The target is dimethyladenosine transferase from Blastocystis sp. subtype 4.

Target sequence: MIRLCFQRKNKTLAAIFKNKNVIEMLEENYQTFCSLNNKVPEDHDLKALVISVLEETGFADSRASKMSIEDFLTLLNAFLSKDIHFA

Starting antibody Fv, with each chain numbered sequentially: VH: QVQLVQSGGGLVQPGGSLRVSCAASGFTFSNKNVDWVRQAPGKGFEWVGRSKETTTRVTTEYAASVRGRFTISRHTSEDLLYLELNTVKTEDTAVYFCARRQYNFDEESDELIIKEIWGQGTMVTVSS VL: DIQMTQSPSSVSASVGDRVIITCRASQGIDDDLAWYQQKPGRAPRLLIYDSIYLSSGVPSRFSGRGSGTEFTLTINSLQPEDFATYYCQQDYDEPLTFGGGTKVEIK

The two are predicted to dock like this:
Amino acid sequence: MIRLCFQRKNKTLAAIFKNKNVIEMLEENYQTFCSLNNKVPEDHDLKALVISVLEETGFADSRASKMSIEDFLTLLNAFLSKDIHFA
Amino acid sequence: QVQLVQSGGGLVQPGGSLRVSCAASGFTFSNKNVDWVRQAPGKGFEWVGRSKETTTRVTTEYAASVRGRFTISRHTSEDLLYLELNTVKTEDTAVYFCARRQYNFDEESDELIIKEIWGQGTMVTVSS
Amino acid sequence: DIQMTQSPSSVSASVGDRVIITCRASQGIDDDLAWYQQKPGRAPRLLIYDSIYLSSGVPSRFSGRGSGTEFTLTINSLQPEDFATYYCQQDYDEPLTFGGGTKVEIK
């Protein structure tokens, strides 16, 4: 997650996560996670879920260059609580 | 309906103090960034400051022209944001706006869409 | 601070015309540029964000272009409701700064 956010460290997280390649990678990880854990994938739009996490945590307007390690860990935990995985 | 409703403002003498308020309707200010922007009569825009809130912290930034004189305060339980103008000068005469960026997913375009919510504006006049 | 220089300051045009407004940043701002429309007595309306993306409900006759220091807003077929003042604004660094505005007038 941190490496992804630092690809364009002066962009907002919303701008980074709206990228099609980022969303496709997260979708692939979600499908793999569900398969490995014998979960039926939810019929949800992953892009909408990612945006809701960013909005709910207040990090949508944040820039990686201005975020602490605590900020990144808090955001990662919010993503994991929605079964969004970065690996 | 999601909107920002402003109140306060009016006439104040140089060196005086005044409060402008910004109320959230249809949403909460919790974990939301809000900007204050002003427009002097017949002129362009000047950013005044930003109140930032995430689940980890609250911070506030000010334009140099108002730093030390203006204060942005949050009253999240009431969904209110205040801009307190202290030691005002004639160059502070402007319409003051609060504004917030909203992120939505649009099913038709399958894309993230950014929308901004602006208050209606509040006139502050600094005159003797 | 990042200075935003906008041109022209005004343009006189007819319905159906193509209008091009330019904005120049005093330093590189990547694509962190917004375009706003404002009518008298009203709050500004976001048209374009991140240089090229249309905000919600904005007609496709509006388009944005540019990155770095040079940006344009284009109105491809001017409509009666498009007569307004237009502003660019950078969100690359604080303080946020705006262009001086471009007034689009009808004959």
């Amino acid at each position: 997650m941190i490496r992804l956010c630092f690809q364009r460290k002066n962009k907002t997280l919303a701008a980074i996560f709206k990228n099609k390649n980022v969303i496709e990678m997260l979708e692939e990880n979600y499908q793999t996670f569900c398969s490995l854990n014998n979960k039926v994938p939810e019929d949800h739009d992953l892009k909408a879920l990612v945006i809701s996490v960013l909005e709910e945590t207040g990090f949508a307007d944040s820039r990686a260059s201005k975020m602490s390690i605590e900020d990144f860990l808090t955001l990662l935990n919010a993503f994991l609580s929605k079964d969004i995985h970065f690996a | 309906q999601v909107q920002l409703v402003q109140s306060g403002g009016g006439l104040v003498q140089p060196g005086g103090s005044l409060r402008v308020s910004c109320a959230a309707s249809g949403f909460t200010f919790s974990n939301k960034n809000v900007d204050w922007v002003r427009q002097a009569p017949g002129k362009g825009f000047e950013w005044v400051g930003r109140s930032k809130e995430t689940t980890t912290r609250v911070t506030t930034e000010y334009a140099a022209s108002v730093r030390g004189r203006f204060t942005i305060s949050r009253h999240t339980s009431e969904d209110l944001l205040y801009l307190e103008l202290n030691t005002v000068k004639t160059e502070d005469t402007a319409v003051y706006f609060c504004a917030r960026r909203q992120y939505n997913f649009d099913e038709e375009s399958d894309e993230l869409i950014i929308k901004e919510i602006w208050g209606q504006g509040t006139m502050v006049t600094v005159s003797s | 601070d990042i200075q935003m220089t906008q041109s022209p300051s005004s343009v006189s045009a007819s319905v159906g015309d193509r209008v091009i407004i330019t904005c120049r940043a005093s330093q590189g701002i990547d694509d962190d540029l917004a375009w706003y429309q404002q009518k008298p007595g009203r709050a500004p309306r976001l048209l374009i964000y991140d240089s090229i993306y249309l905000s919600s409900g904005v007609p496709s006759r509006f388009s944005g272009r540019g990155s770095g220091t040079e940006f344009t807003l284009t109105i491809n077929s001017l409509q009666p409701e498009d007569f307004a003042t237009y502003y660019c604004q950078q969100d690359y660094d604080e303080p946020l700064t705006f262009g001086g505005g471009t007034k689009v007038e009808i004959k």

Every structure and every effect on binding described here comes from a prediction, and none from a laboratory test.

We begin with VH Leu112→Ile and VL Asp93→Thr. Leu112, in CDR-H3, rests against the target's Lys18 and Ile51, while Asp93 has no steady contact. This mutant is predicted to bind better than the starting design and becomes the current lead. Ile112 adds target Lys47, and VH Tyr103 now reaches target Ile51. Thr93 stays out of contact, so snugger hydrophobic packing is the likelier cause, though the pair is not separated.

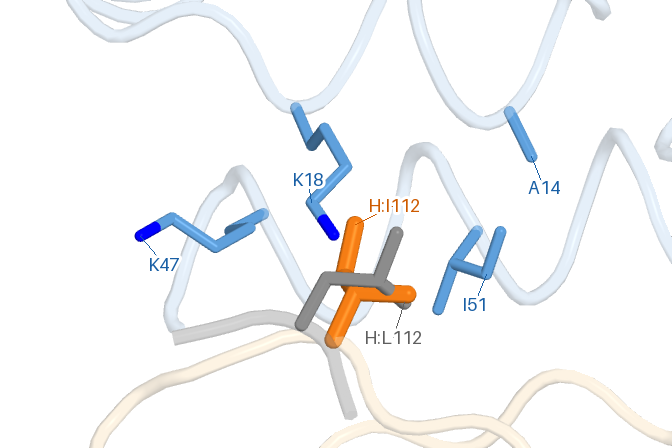
VH Leu112→Ile near target Lys18, Lys47 and Ile51, with the old side chain gray, the new one orange and the target's residues blue. Only one of the repeated predictions is pictured each time, with dashes for its possible hydrogen bonds; some don't hold up in repeat predictions, and the text doesn't count them.

Next come VH Glu53→Asp, VH Thr54→Asn and VL Tyr92→Asp. In CDR-H2, Glu53 grazes target Gly58, and Thr54 lies against Gly58 and Phe59. Tyr92 brushes target Asn10 and Arg63. Together, these substitutions weaken predicted binding. All three positions keep their partners, so the contacts offer no explanation.

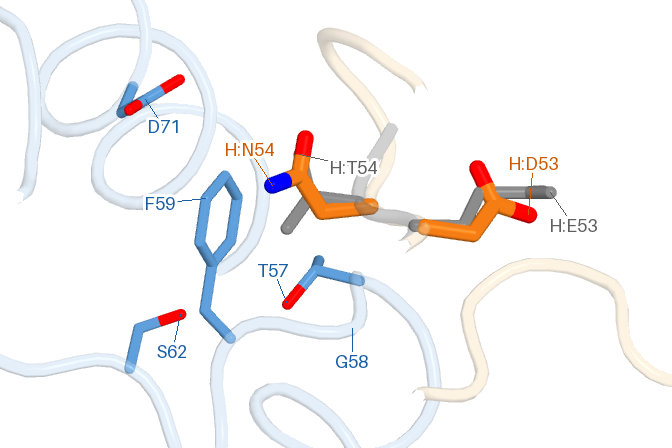
VH Thr54→Asn and Glu53→Asp beside target Gly58 and Phe59.

Staying on the target's Gly58–Phe59 loop, we try VH Glu53→His and Thr54→Leu. The change hurts binding in the model. Both new residues keep the old contacts, and VH Asn31 and Thr55 gain some, but VH Arg57 loses its hydrogen bond to target Ser68. The larger leucine may nudge CDR-H2 out of place.

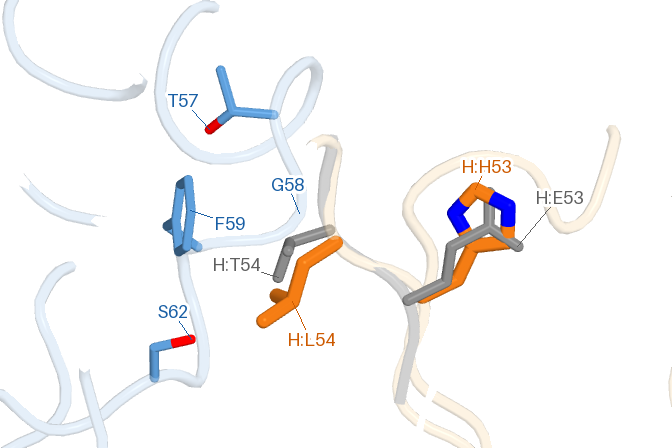
VH Thr54→Leu and Glu53→His beside target Gly58 and Phe59.

Now take VH Asn31→Leu with Thr54→Trp. Asn31, in CDR-H1, hydrogen-bonds to the backbone of target Glu56 and leans on Thr57, while Thr54 covers the adjoining loop. With these in place, predicted binding is far weaker than for the current lead, and the model cannot place the antibody reliably. Leucine has no side-chain group to make that bond, and tryptophan may be too big for its site.

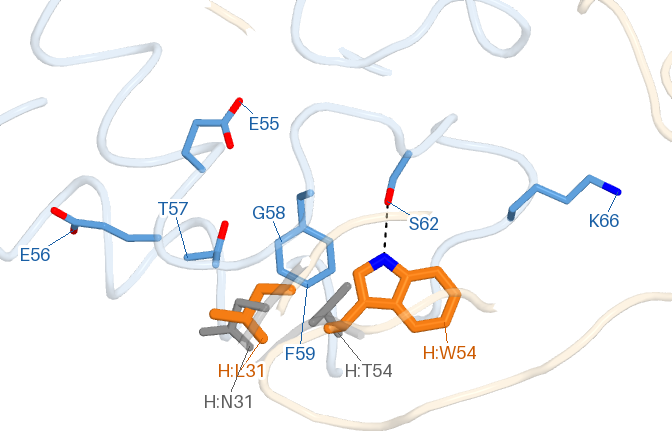
VH Thr54→Trp and Asn31→Leu around target Glu56, Thr57, Gly58 and Phe59.

Another mutant combines VH Thr54→Lys, Thr55→Gln and Asp110→Tyr. Beside Thr54, Thr55 makes a backbone-to-backbone hydrogen bond with target Thr57. Asp110 bonds through its backbone to target Lys47 and sits near the like-charged Asp45. The mutant is predicted to be a far worse binder than the lead. No trustworthy arrangement emerges, so we can only suspect that longer side chains crowd these close backbone approaches.

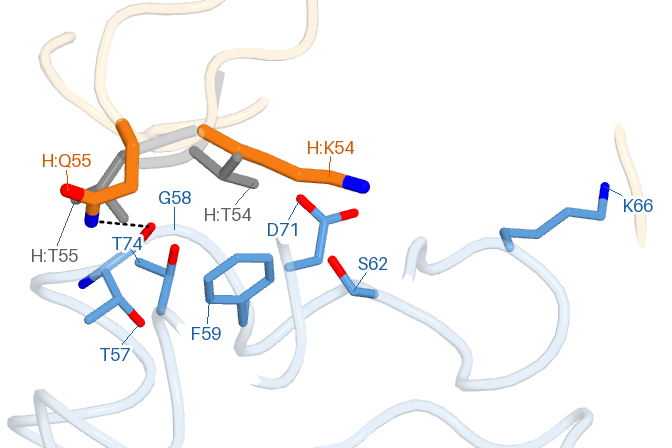
VH Thr54→Lys and Thr55→Gln near target Thr57, Gly58 and Phe59.

We turn to VH Phe105→Trp, VH Ile112→Thr and VL Tyr49→Gly. Phe105 lies over target Asp45, Lys47 and Ala48, Ile112 meets Lys18, Lys47 and Ile51, and the framework residue Tyr49 skims Lys18. This set greatly weakens computed binding. Trp105 keeps its partners, but Thr112 loses Lys47 and Gly49 has no steady contact. VH Tyr103 also leaves target Ile51, and VH Arg57 leaves Ser68. Thinner hydrophobic packing is a plausible cause.

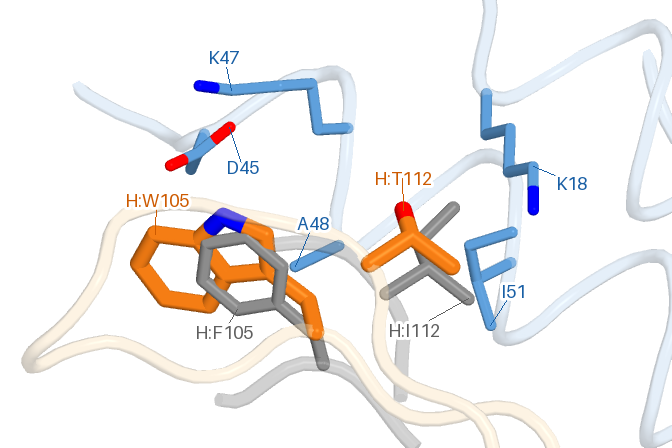
VH Phe105→Trp and Ile112→Thr among target Lys18, Asp45, Lys47, Ala48 and Ile51.

Consider VH Thr56→Lys with VL Tyr92→Asp. Thr56 hydrogen-bonds to target Asp71 and touches Thr74, while Tyr92 has only glancing contacts. The change is expected to hurt binding. Lys56 forms a salt bridge with target Glu70, but the Asp71 bond goes, as does the one from VH Arg57 to target Ser68. That may be a poor trade, although Asp92, now present in two weaker mutants, could also be responsible.

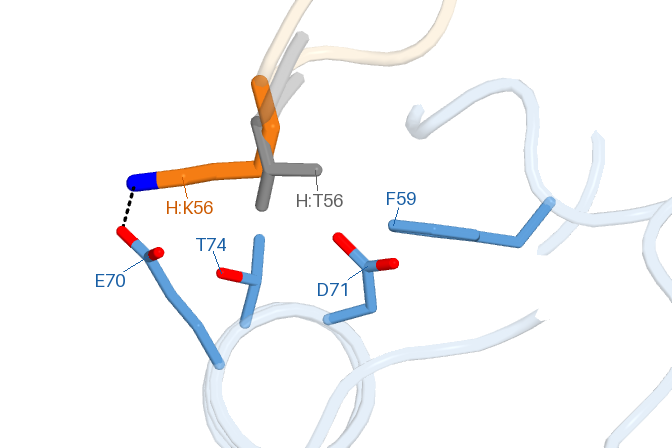
VH Thr56→Lys near target Glu70, Asp71 and Thr74.

In CDR-L3, we try VL Asp91→Ser and Tyr92→Arg. Asp91 hydrogen-bonds through its backbone to target Arg63, and Tyr92 lightly touches Asn10 and Arg63. With both in place, predicted binding is stronger, and this becomes the current lead. Ser91 keeps the backbone bond, which needs no particular side chain. Arg92 brings a positive charge close to target Arg63, normally a penalty, so the contacts do not account for the gain.

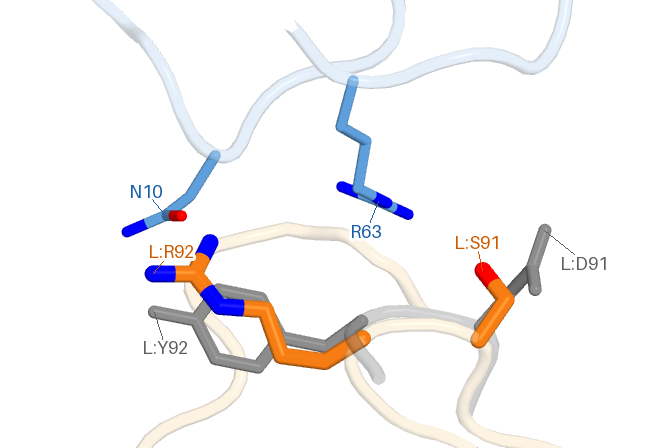
VL Tyr92→Arg and Asp91→Ser beside target Asn10 and Arg63.

Next are VH Arg57→Asn and Glu111→Trp. Arg57 hydrogen-bonds to target Ser68 and forms a salt bridge with Asp71, while Glu111 pairs with target Lys47. This mutant is modelled as a worse binder than the lead. Asn57 has no steady contact, and Trp111 only grazes target Lys18. New salt bridges, from VH Asp110 to target Lys47 and VL Asp50 to target Lys18, apparently fail to compensate.

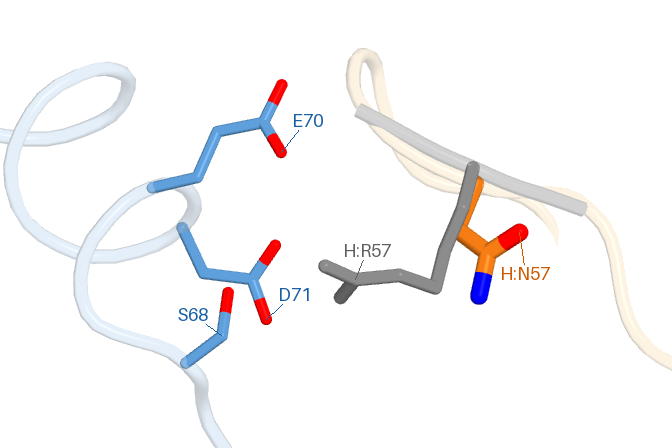
VH Arg57→Asn near target Ser68, Glu70 and Asp71.

We then pair VH Thr54→Lys with Glu111→Asp, altering the contact with target Gly58 and Phe59 and the salt bridge to Lys47. The pair weakens binding in the prediction. Asp111 switches to target Lys18, Lys54 keeps only Phe59, and VH Thr56 loses target Glu70, Asp71 and Thr74. The long lysine may be lifting CDR-H2 off that helix.

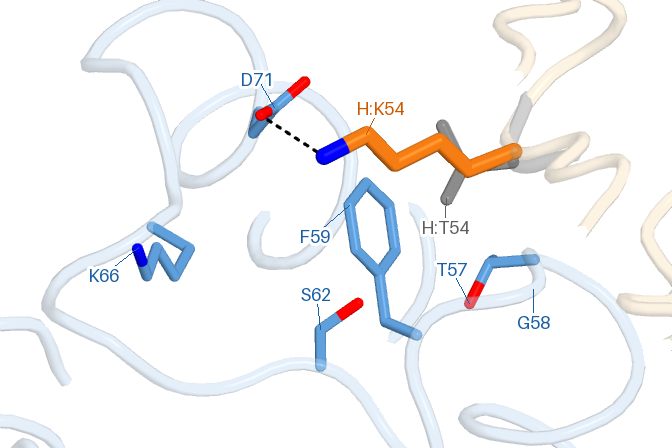
VH Thr54→Lys beside target Gly58, Phe59 and Asp71.

Now come VH Lys32→Met and VL Tyr49→Trp, whose original residues just reach target Glu55 and Lys18, respectively. The change is roughly neutral for predicted binding, so the lead stays. Trp49 and several neighbours engage target Lys18 more closely, but Met32 has no steady contact and VH Arg100 loses its salt bridge to target Glu55. Gains and losses may cancel.

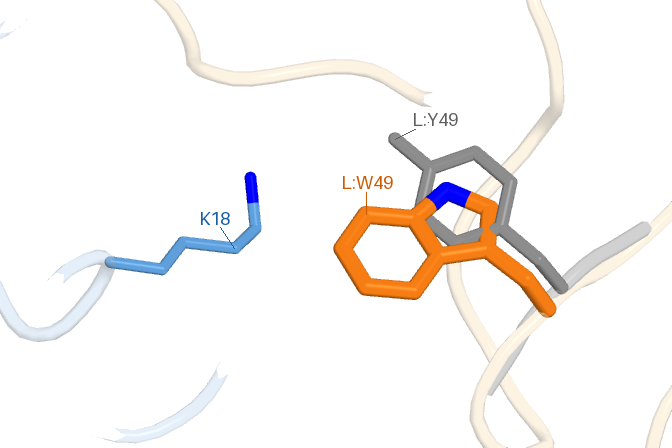
VL Tyr49→Trp beside target Lys18.

Take VH Asn31→Tyr, VH Glu53→Asp and VL Asp30→Ser. Asn31 bonds to the target's Glu56 backbone, Glu53 skims Gly58, and Asp30 forms a salt bridge with Arg8. With these in place, computed binding is far weaker than for the lead. Tyr31 lies against target Glu56 and Thr57 without the hydrogen bond, Asp53 remains peripheral, and Ser30 only brushes target Lys11. Losing two polar anchors probably explains the drop.

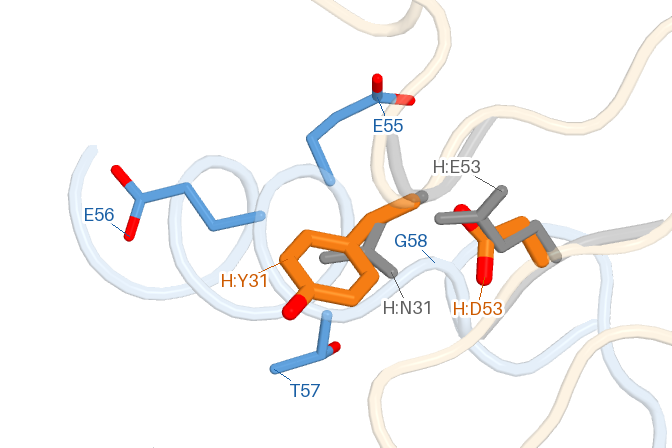
VH Asn31→Tyr and Glu53→Asp near target Glu56, Thr57 and Gly58.

We move to VH Thr54→Tyr and Arg101→Gly. Thr54 sits on the target's Gly58–Phe59 loop, and Arg101 makes slight contact with Asp61. The mutant is predicted to bind far worse than the lead, and its position on the target is uncertain. A ring at VH 54 may not fit, and glycine could also loosen CDR-H3.

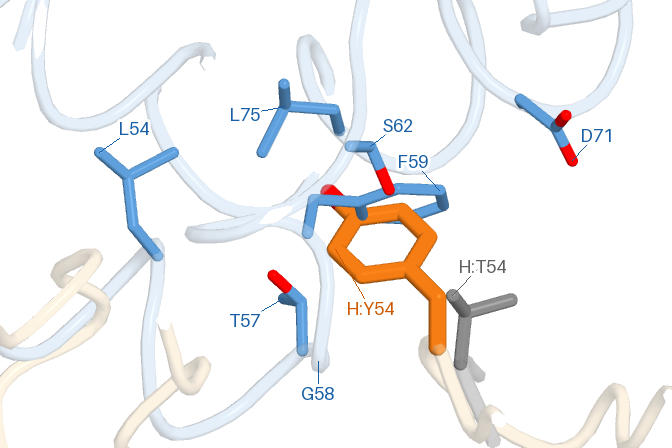
VH Thr54→Tyr, laid onto the earlier design's pose, near target Thr57, Gly58 and Phe59.

Within CDR-H3, we try VH Tyr103→His and Phe105→Tyr. Tyr103 contacts target Ala14, Ile51, Glu55, Ala60 and Asp61, hydrogen-bonding to Asp61 and, through its backbone, to Glu55. Phe105 covers target Asp45, Lys47 and Ala48. These substitutions leave predicted binding about as it is, and the lead stays. His103 gives up Asp61 for another bond to Glu55, while Tyr105 adds one to Asp45. Both rings preserve most of the packing, which may be what matters here.

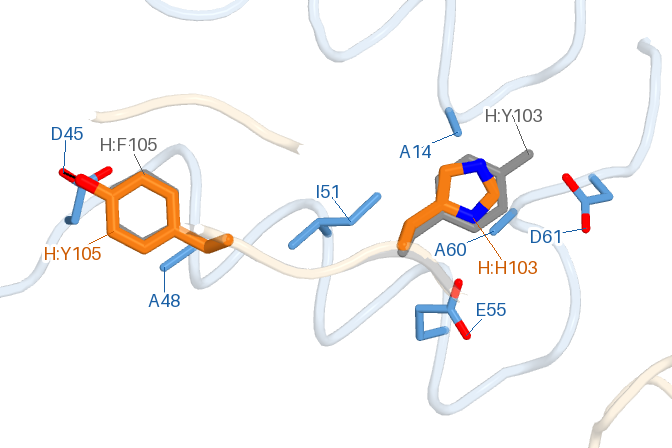
VH Tyr103→His and Phe105→Tyr among target Asp45, Ala48, Ile51, Glu55 and Asp61.

Next we combine VH Thr54→Asn, Thr56→Val and Asp110→Asn. Thr54 meets target Gly58 and Phe59, Thr56 touches Glu70 and Thr74 and bonds to Asp71, and Asp110 sits near Asp45. The change helps binding in the model, giving us a new lead. Val56 loses the Asp71 bond but adds target Phe59, a natural partner for a nonpolar side chain. Asn110 keeps the backbone bond to target Lys47 without the repulsion from Asp45. Either could supply the gain, whereas Asn54 simply keeps the old contacts and has also appeared in a weaker mutant.

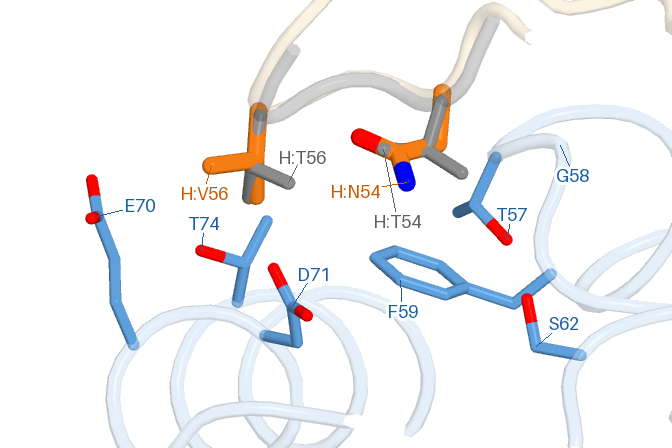
VH Thr56→Val and Thr54→Asn near target Gly58, Phe59, Glu70 and Thr74.

Now consider VH Asn33→Tyr with VL Tyr49→Trp. The original residues lightly touch target Asp61 and Lys18, respectively. With both in place, predicted binding is weaker than for the current lead. Tyr33 presses against Asp61 and hydrogen-bonds to target Ser62, and Trp49 settles against Lys18, so the added contacts do not explain the loss. Since Trp49 appeared in a neutral mutant, Tyr33 is the likelier suspect.

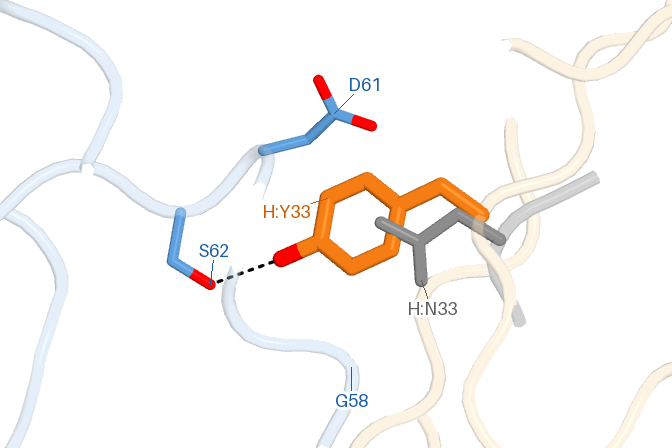
VH Asn33→Tyr near target Asp61 and Ser62.

We also try VH Asn33→Tyr with Asn54→Phe, replacing residues that graze target Asp61 and cover Gly58 and Phe59. This mutant is predicted to be a far worse binder than the lead, and the model finds no dependable placement. Every mutant with an aromatic residue at VH 54 has behaved this way, which suggests limited room, though each carries a second substitution.

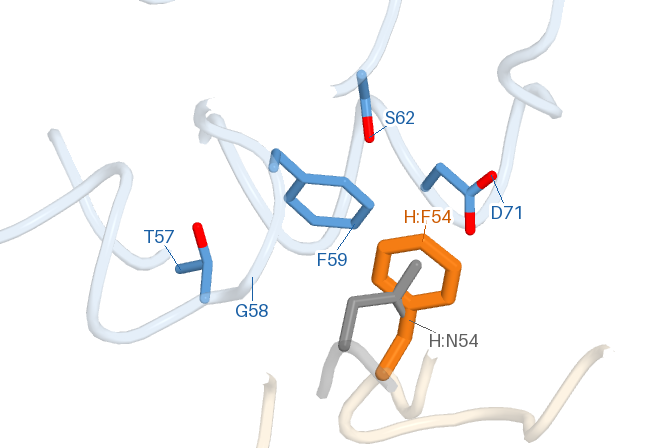
VH Asn54→Phe beside target Thr57, Gly58 and Phe59.

The best design overall therefore carries VH Thr54→Asn, Thr56→Val, Asp110→Asn and Leu112→Ile, with VL Asp91→Ser, Tyr92→Arg and Asp93→Thr. It is predicted to bind far better than the start, with moderate confidence in the modelled interface.

Its sequence is: VH: QVQLVQSGGGLVQPGGSLRVSCAASGFTFSNKNVDWVRQAPGKGFEWVGRSKENTVRVTTEYAASVRGRFTISRHTSEDLLYLELNTVKTEDTAVYFCARRQYNFDEESNEIIIKEIWGQGTMVTVSS VL: DIQMTQSPSSVSASVGDRVIITCRASQGIDDDLAWYQQKPGRAPRLLIYDSIYLSSGVPSRFSGRGSGTEFTLTINSLQPEDFATYYCQQSRTEPLTFGGGTKVEIK

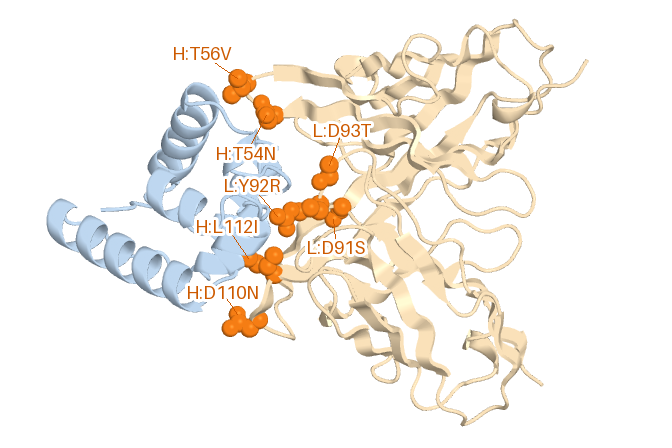
The final complex, with the target pale blue, the antibody pale orange and side chains that differ from the start as orange spheres.

So what does this target want? The predictions favor rings at VH 103 and 105 and isoleucine at VH 112, covering the surface around target Ala14, Ala48 and Ile51. They favor compact residues at VH 54 to 56, along target Thr57 to Phe59 and Thr74, and asparagine at VH 31 for the Glu56 backbone.

Around that packing, the favored design matches charges. VH Arg57 meets target Glu70 and Asp71, VH Arg100 meets Glu55, and VH Glu111 meets Lys47. The aspartates at VL 30 to 32 face target Arg8, Lys11 and Arg63, while VH 110 is neutral near target Asp45.

The predictions argue against long or aromatic side chains at VH 54, tyrosine at VH 33, and trading polar anchors for bulk. Because the substitutions always come in groups, each of these preferences remains an inference.